The target is a plasmid stabilization system protein from Acinetobacter.

Target sequence: MKVIFTKQAENDLEQIADFIALDNPIRALSFIKELEQKSLAIADMPKAFPIVSELPELNIRRRVYQNYSIFFCIEVEGIFIVRILNSTMNYTALFES

Starting antibody Fv, with heavy (HC) and light (LC) chains each numbered sequentially: VH: EVQLVESGGGLVQPGGSLRLSCAASGFTFKFYTMHWVRQAPGKGLEWVASIEVFDGDTSYADSVKGRFTISADTSKNTAYLQMNSLRAEDTAVYYCARETNSYDVGGRNEYFDYWGQGTLVTVSS VL: DIQMTQSPSSLSASVGDRVTITCRASQSISSYLAWYQQKPGKAPKLLIYSASSLQSGVPSRFSGSRSGTDFTLTISSLQPEDFATYYCQQYKSLPLTFGQGTKVEIK

Every structure here, and every gain, loss or tie, is a computed estimate rather than a measurement.

## Variant 1: HC F27M/Y32F

HC F27M/Y32F comes out behind the starting design in the prediction. Both substitutions lie in CDR-H1, where one replaces a ring with a flexible chain and the other removes a hydroxyl. Neither design docks reliably, so contacts cannot explain the difference. The starting sequence remains the working design.

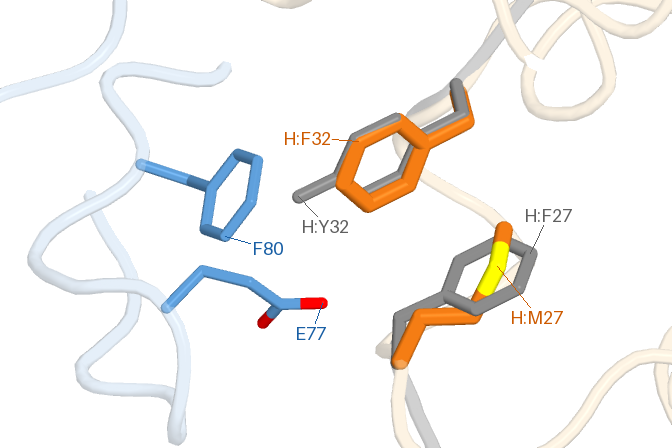
HC F27M/Y32F near target E77 and F80, with old side chains gray, new ones orange and target residues blue. In every panel, a dashed line is a polar contact in that particular model; the discussion ignores those that don't recur across predictions.

## Variant 2: HC F31N/D55W

The prediction puts HC F31N/D55W behind. CDR-H1 gives up an aromatic ring while CDR-H2 acquires one in place of a charge. The binding mode is still uncertain, and neither substitution can be blamed alone. Both are dropped.

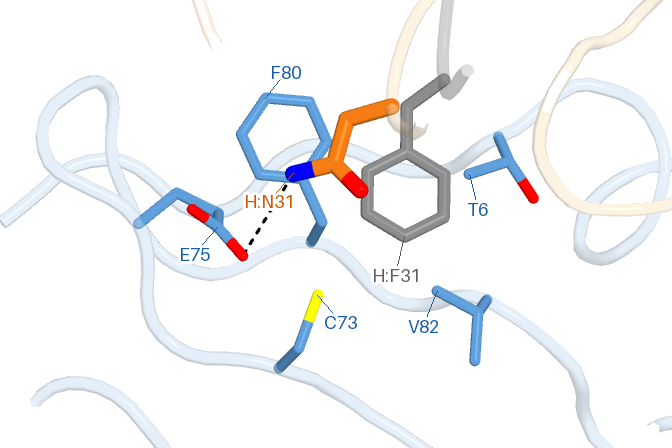
HC F31N, one substitution of the pair, with target T6, C73, E75, F80 and V82.

## Variant 3: HC D55Y/E110S

HC D55Y/E110S comes out ahead and becomes the working design. A credible complex now emerges, with HC Y55 in CDR-H2 resting against target Q8 and R83, and HC S110 in CDR-H3 grazing target K7. Shedding negative charge may suit a surface bearing several glutamates, though the two substitutions cannot be credited separately.

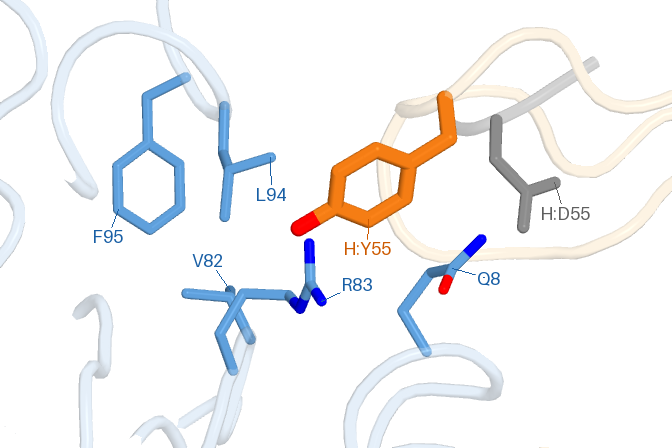
HC D55Y with target Q8, V82, R83, L94 and F95.

## Variant 4: HC F31K

With HC F31K, the design falls far behind in the prediction. HC F31 lies against target T6, C73, E75, F80 and V82, a largely nonpolar patch. Lysine might seem a partner for target E75, but the variant no longer docks convincingly. The patch probably needs the greasy ring, which stays.

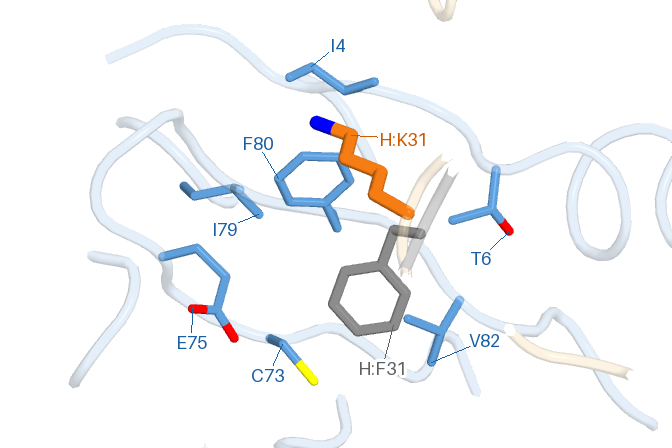
HC F31K, laid onto the earlier design's pose, with target residues including C73, E75, F80 and V82.

## Variant 5: HC E52Q

HC E52Q moves ahead and is carried forward. In CDR-H2, the glutamate leans on target K7 and hydrogen-bonds to Q8, while the glutamine only brushes them. New hydrogen bonds appear elsewhere, from HC Y55 to target T6 and from HC S110 to target K7. The neutral amide may help by letting its neighbors settle.

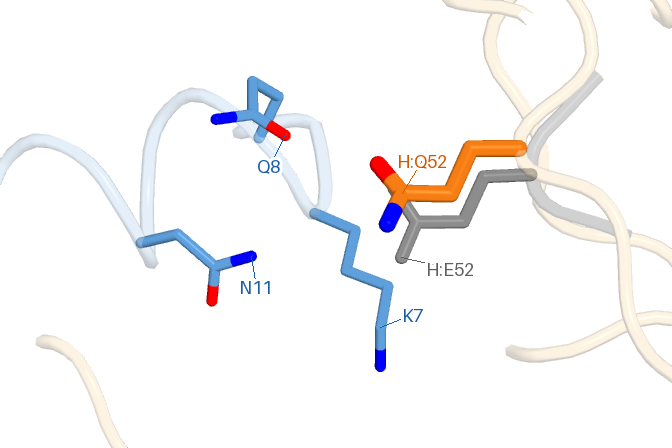
HC E52Q beside target K7, Q8 and N11.

## Variant 6: HC Y103F

HC Y103F comes out about level in the prediction. The CDR-H3 tyrosine makes only glancing contact with target V3 and L40. Phenylalanine instead sits against target F5 and E36, with a backbone hydrogen bond to E10. This closer fit brings no clear advantage, so the working design keeps tyrosine.

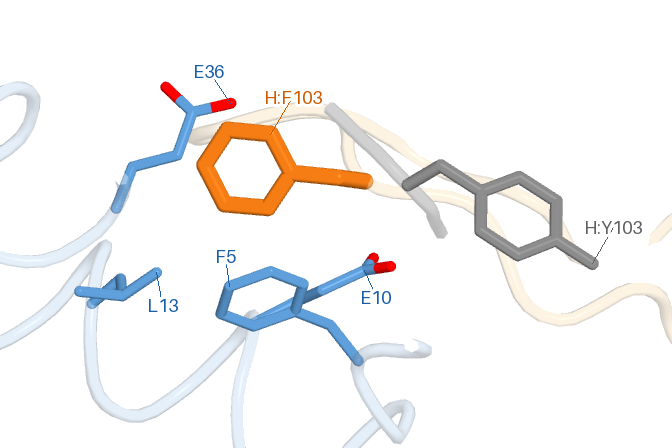
HC Y103F, with the old binder laid onto the new pose, near target F5, E10, L13 and E36.

## Variant 7: HC Y55F/N101E

HC Y55F/N101E lands far behind and is set aside. HC Y55 hydrogen-bonds to target T6 and the backbone of V82, which phenylalanine's side chain cannot do. HC N101 in CDR-H3 lies against target I4, a hydrophobic neighbor for a new charge. The variant has no dependable docking arrangement, and either substitution or both could be responsible.

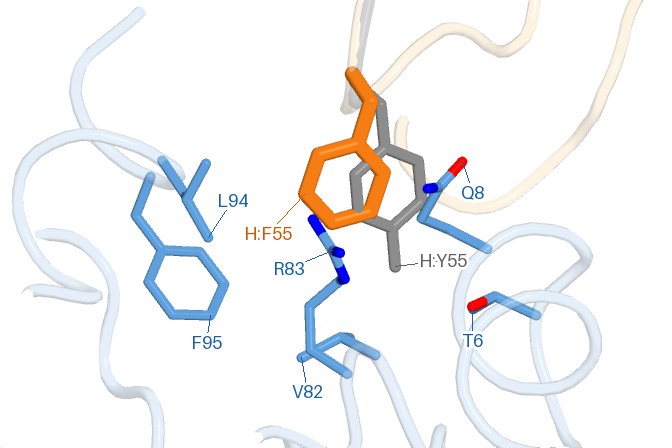
HC Y55F, one substitution of the pair, with target T6, Q8, V82, R83, L94 and F95.

## Variant 8: HC D104Y

The prediction places HC D104Y ahead, and it joins the working design. The aspartate has no lasting target contact, and the tyrosine only skims target F5, E10 and E36. Its CDR-H3 neighbors gain more: HC Y103 hydrogen-bonds to target K2, while HC V105 meets target F5 and forms a backbone hydrogen bond to E36. Removing a negative charge near those glutamates plausibly lets the loop move closer.

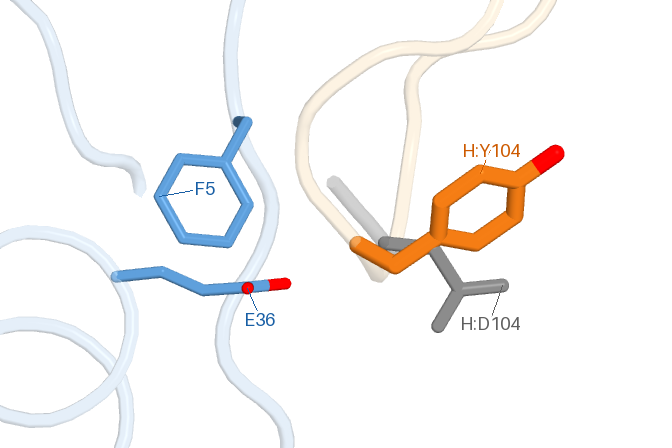
HC D104Y near target F5 and E36.

## Variant 9: HC T28V

HC T28V comes out far behind. In CDR-H1, the threonine touches target E75 and F80 and hydrogen-bonds to E77 through both side chain and backbone. Valine is similar in shape but lacks the hydroxyl, and the modelled complex becomes unreliable. That hydroxyl appears to be an important anchor, and threonine is retained.

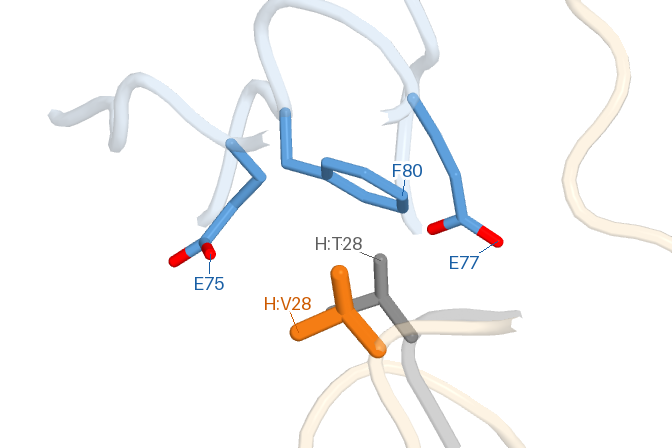
HC T28V with target E75, E77 and F80.

## Variant 10: HC Y32Q

For HC Y32Q, the prediction is roughly a tie. HC Y32 hydrogen-bonds to target E77 and rests against E77 and F80, whereas glutamine keeps only a light touch on F80.

Shifts elsewhere may compensate. HC Y55 settles against target T6 and V82, and HC N109 hydrogen-bonds to target K7, although HC E99 loses its packing against target K7 and HC Y103 its bond to target K2. The working design is unchanged.

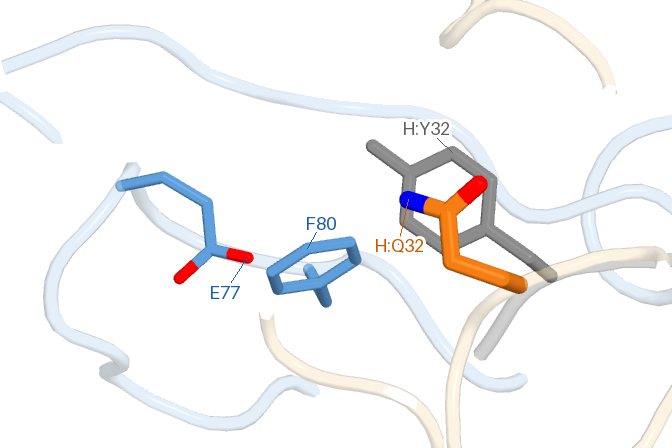
HC Y32Q beside target E77 and F80.

## Variant 11: HC Y103W

HC Y103W finishes behind the working design. The tyrosine now lies along target K2 and I4, hydrogen-bonding to K2. Tryptophan occupies a different site, against target F5, E10, L13 and E36, and HC N109 gains a hydrogen bond to target E10.

However, HC V105 loses its hold on target F5 and L13, and HC S102 loses its backbone pairing with target F5. The larger ring seems to displace useful parts of its own loop, so tyrosine stays.

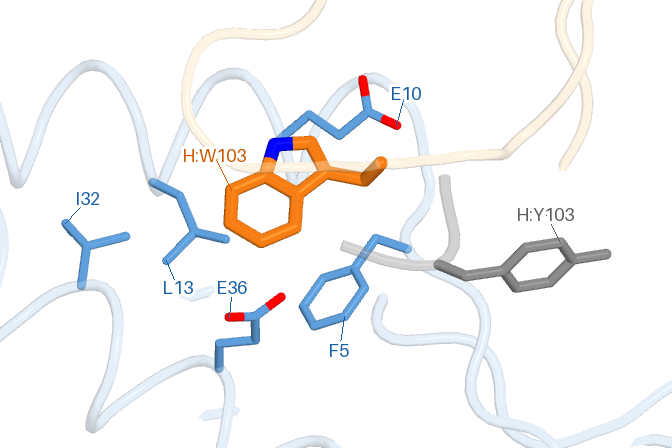
HC Y103W, with the old binder laid onto the new pose, near target F5, E10, L13, I32 and E36.

## Variant 12: HC Y55M

HC Y55M pulls ahead in the prediction and is adopted. Methionine gives up the hydrogen bonds to target T6 and the V82 backbone, but keeps contact with Q8 and R83 and reaches L94 and F95. HC F54 also closes in on target I60 and V82, and HC T33 on target K7. A flexible, nonpolar chain seems to suit this hydrophobic corner well enough to outweigh the lost bonds.

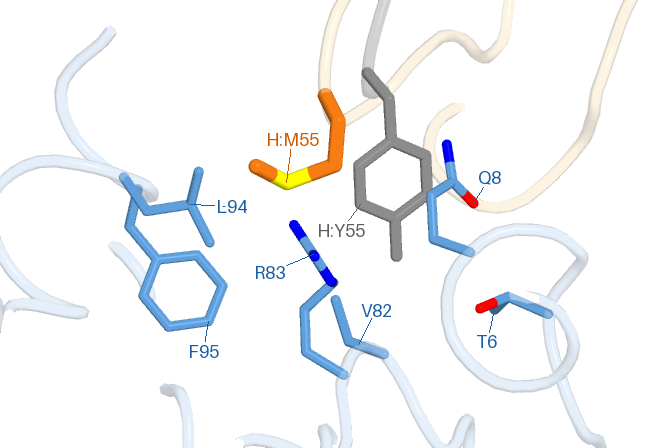
HC Y55M with target T6, Q8, V82, R83, L94 and F95.

## Variant 13: HC N101E

On its own, HC N101E comes out behind. Asparagine contacts target I4 and F5, while glutamate keeps I4 and forms a salt bridge with K2. HC F31, S102 and N109 also gain contacts, with target T6, E10 and K7 respectively.

The cost appears in CDR-H1, where HC T28 leaves target F80, HC K30 loses its salt bridge to target E75, and HC Y32 loses its hydrogen bond to target E77. These losses probably outweigh the gains, and asparagine is kept.

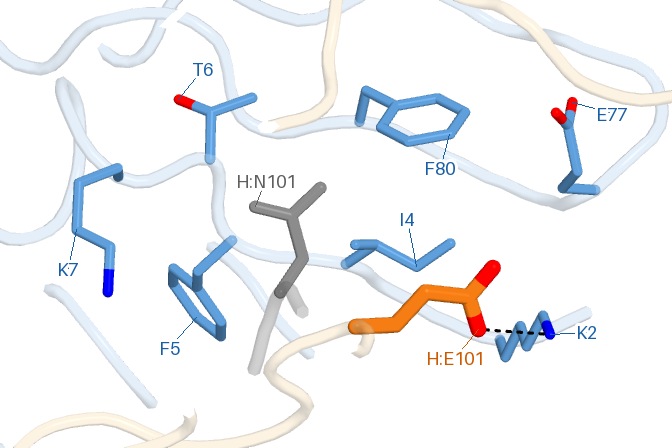
HC N101E with target residues including K2, I4, F5, E77 and F80.

## Variant 14: HC Y32F

Tried alone, HC Y32F trails in the prediction and is not kept. The ring still meets target F80, but the hydrogen bond to E77 disappears, as does the salt bridge between HC K30 and target E75. Glutamine tied without that hydrogen bond, so the difficulty may be a wholly nonpolar side chain beside this acidic loop.

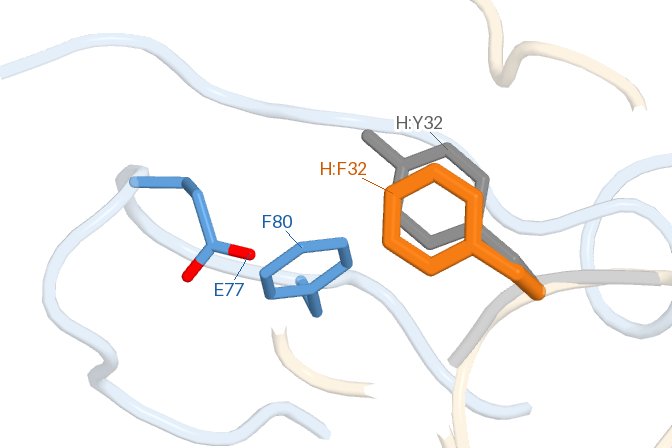
HC Y32F beside target E77 and F80.

## Variant 15: HC F31Y

HC F31Y drops far behind. Tyrosine preserves the contacts with target C73, E75, F80 and V82 and adds a hydrogen bond to E75. Yet HC T28 parts from target F80, HC K30 loses its bridge to target E75, and HC Y32 its bond to target E77. The added hydroxyl may compete for that first glutamate and unsettle CDR-H1. Phenylalanine remains.

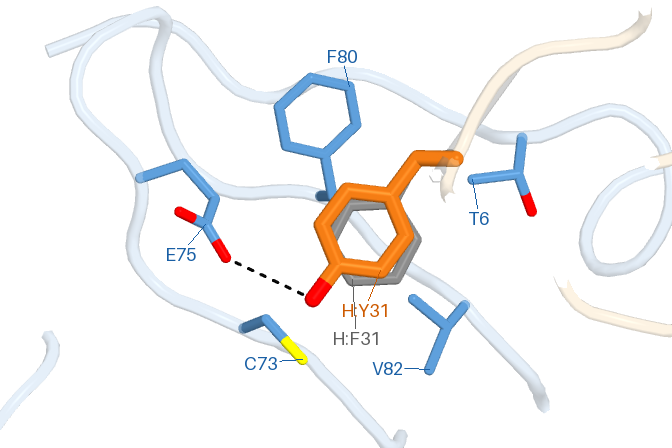
HC F31Y with target T6, C73, E75, F80 and V82.

## Variant 16: HC Y32D

The prediction leaves HC Y32D far behind, and it is discarded. Aspartate holds none of the tyrosine's contacts with target E77 and F80, and HC T33 loses touch with target K7. A short, negative side chain is probably repelled by target E77, which would explain why it fares so much worse than neutral glutamine.

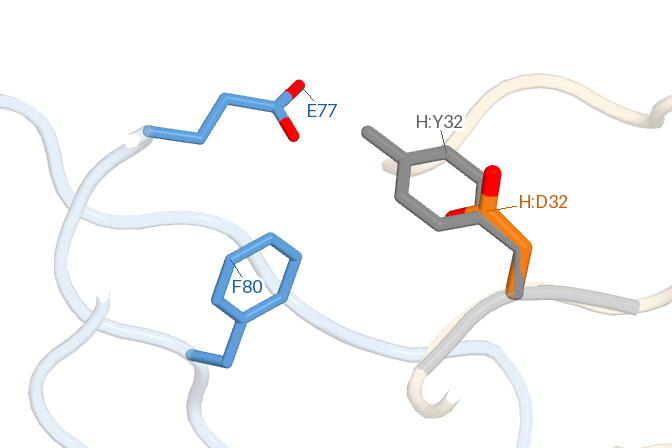
HC Y32D beside target E77 and F80.

## What this target wants

The best design is variant 12, carrying HC E52Q/D55M/D104Y/E110S. It comes out far ahead of the start in the prediction and has a confidently modelled interface.

Final sequence: VH: EVQLVESGGGLVQPGGSLRLSCAASGFTFKFYTMHWVRQAPGKGLEWVASIQVFMGDTSYADSVKGRFTISADTSKNTAYLQMNSLRAEDTAVYYCARETNSYYVGGRNSYFDYWGQGTLVTVSS VL: DIQMTQSPSSLSASVGDRVTITCRASQSISSYLAWYQQKPGKAPKLLIYSASSLQSGVPSRFSGSRSGTDFTLTISSLQPEDFATYYCQQYKSLPLTFGQGTKVEIK

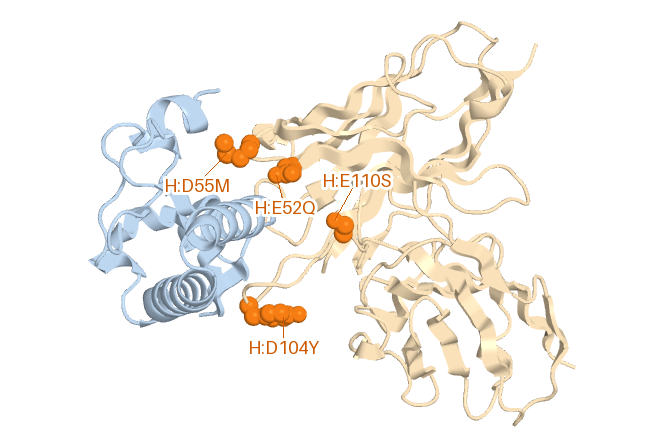
The whole final complex, with the target pale blue, the binder pale orange and side chains that differ from the start as orange spheres.

The HC loops carry the modelled interface. In CDR-H1, the predictions favor phenylalanine at HC 31 against target C73, F80 and V82. Around it, HC T28 and Y32 hydrogen-bond to target E77, and HC K30 pairs with target E75. Glutamine is tolerated at HC 32. In CDR-H2, the preference is for neutral Q52 beside target K7, with nonpolar F54 and M55 covering target I60, V82, L94 and F95.

In CDR-H3, the predictions favor a loop that follows the target's first strand, with neutral HC N101 against target I4, HC S102 pairing with the target F5 backbone, HC Y103 at target K2, and HC V105 against target F5 and L13. HC R108 bridges to target E14, and HC S110 hydrogen-bonds to target K7.

Every retained substitution replaces an originally acidic residue, although HC E99 remains in a salt bridge with target K7. The predictions disfavor new negative charge at HC 32 or 101, nonpolar replacements at HC 28 or 32, lysine or tyrosine at HC 31, and tryptophan at HC 103. They also suggest caution with any new contact that comes at the expense of the CDR-H1 hold on target E75 and E77.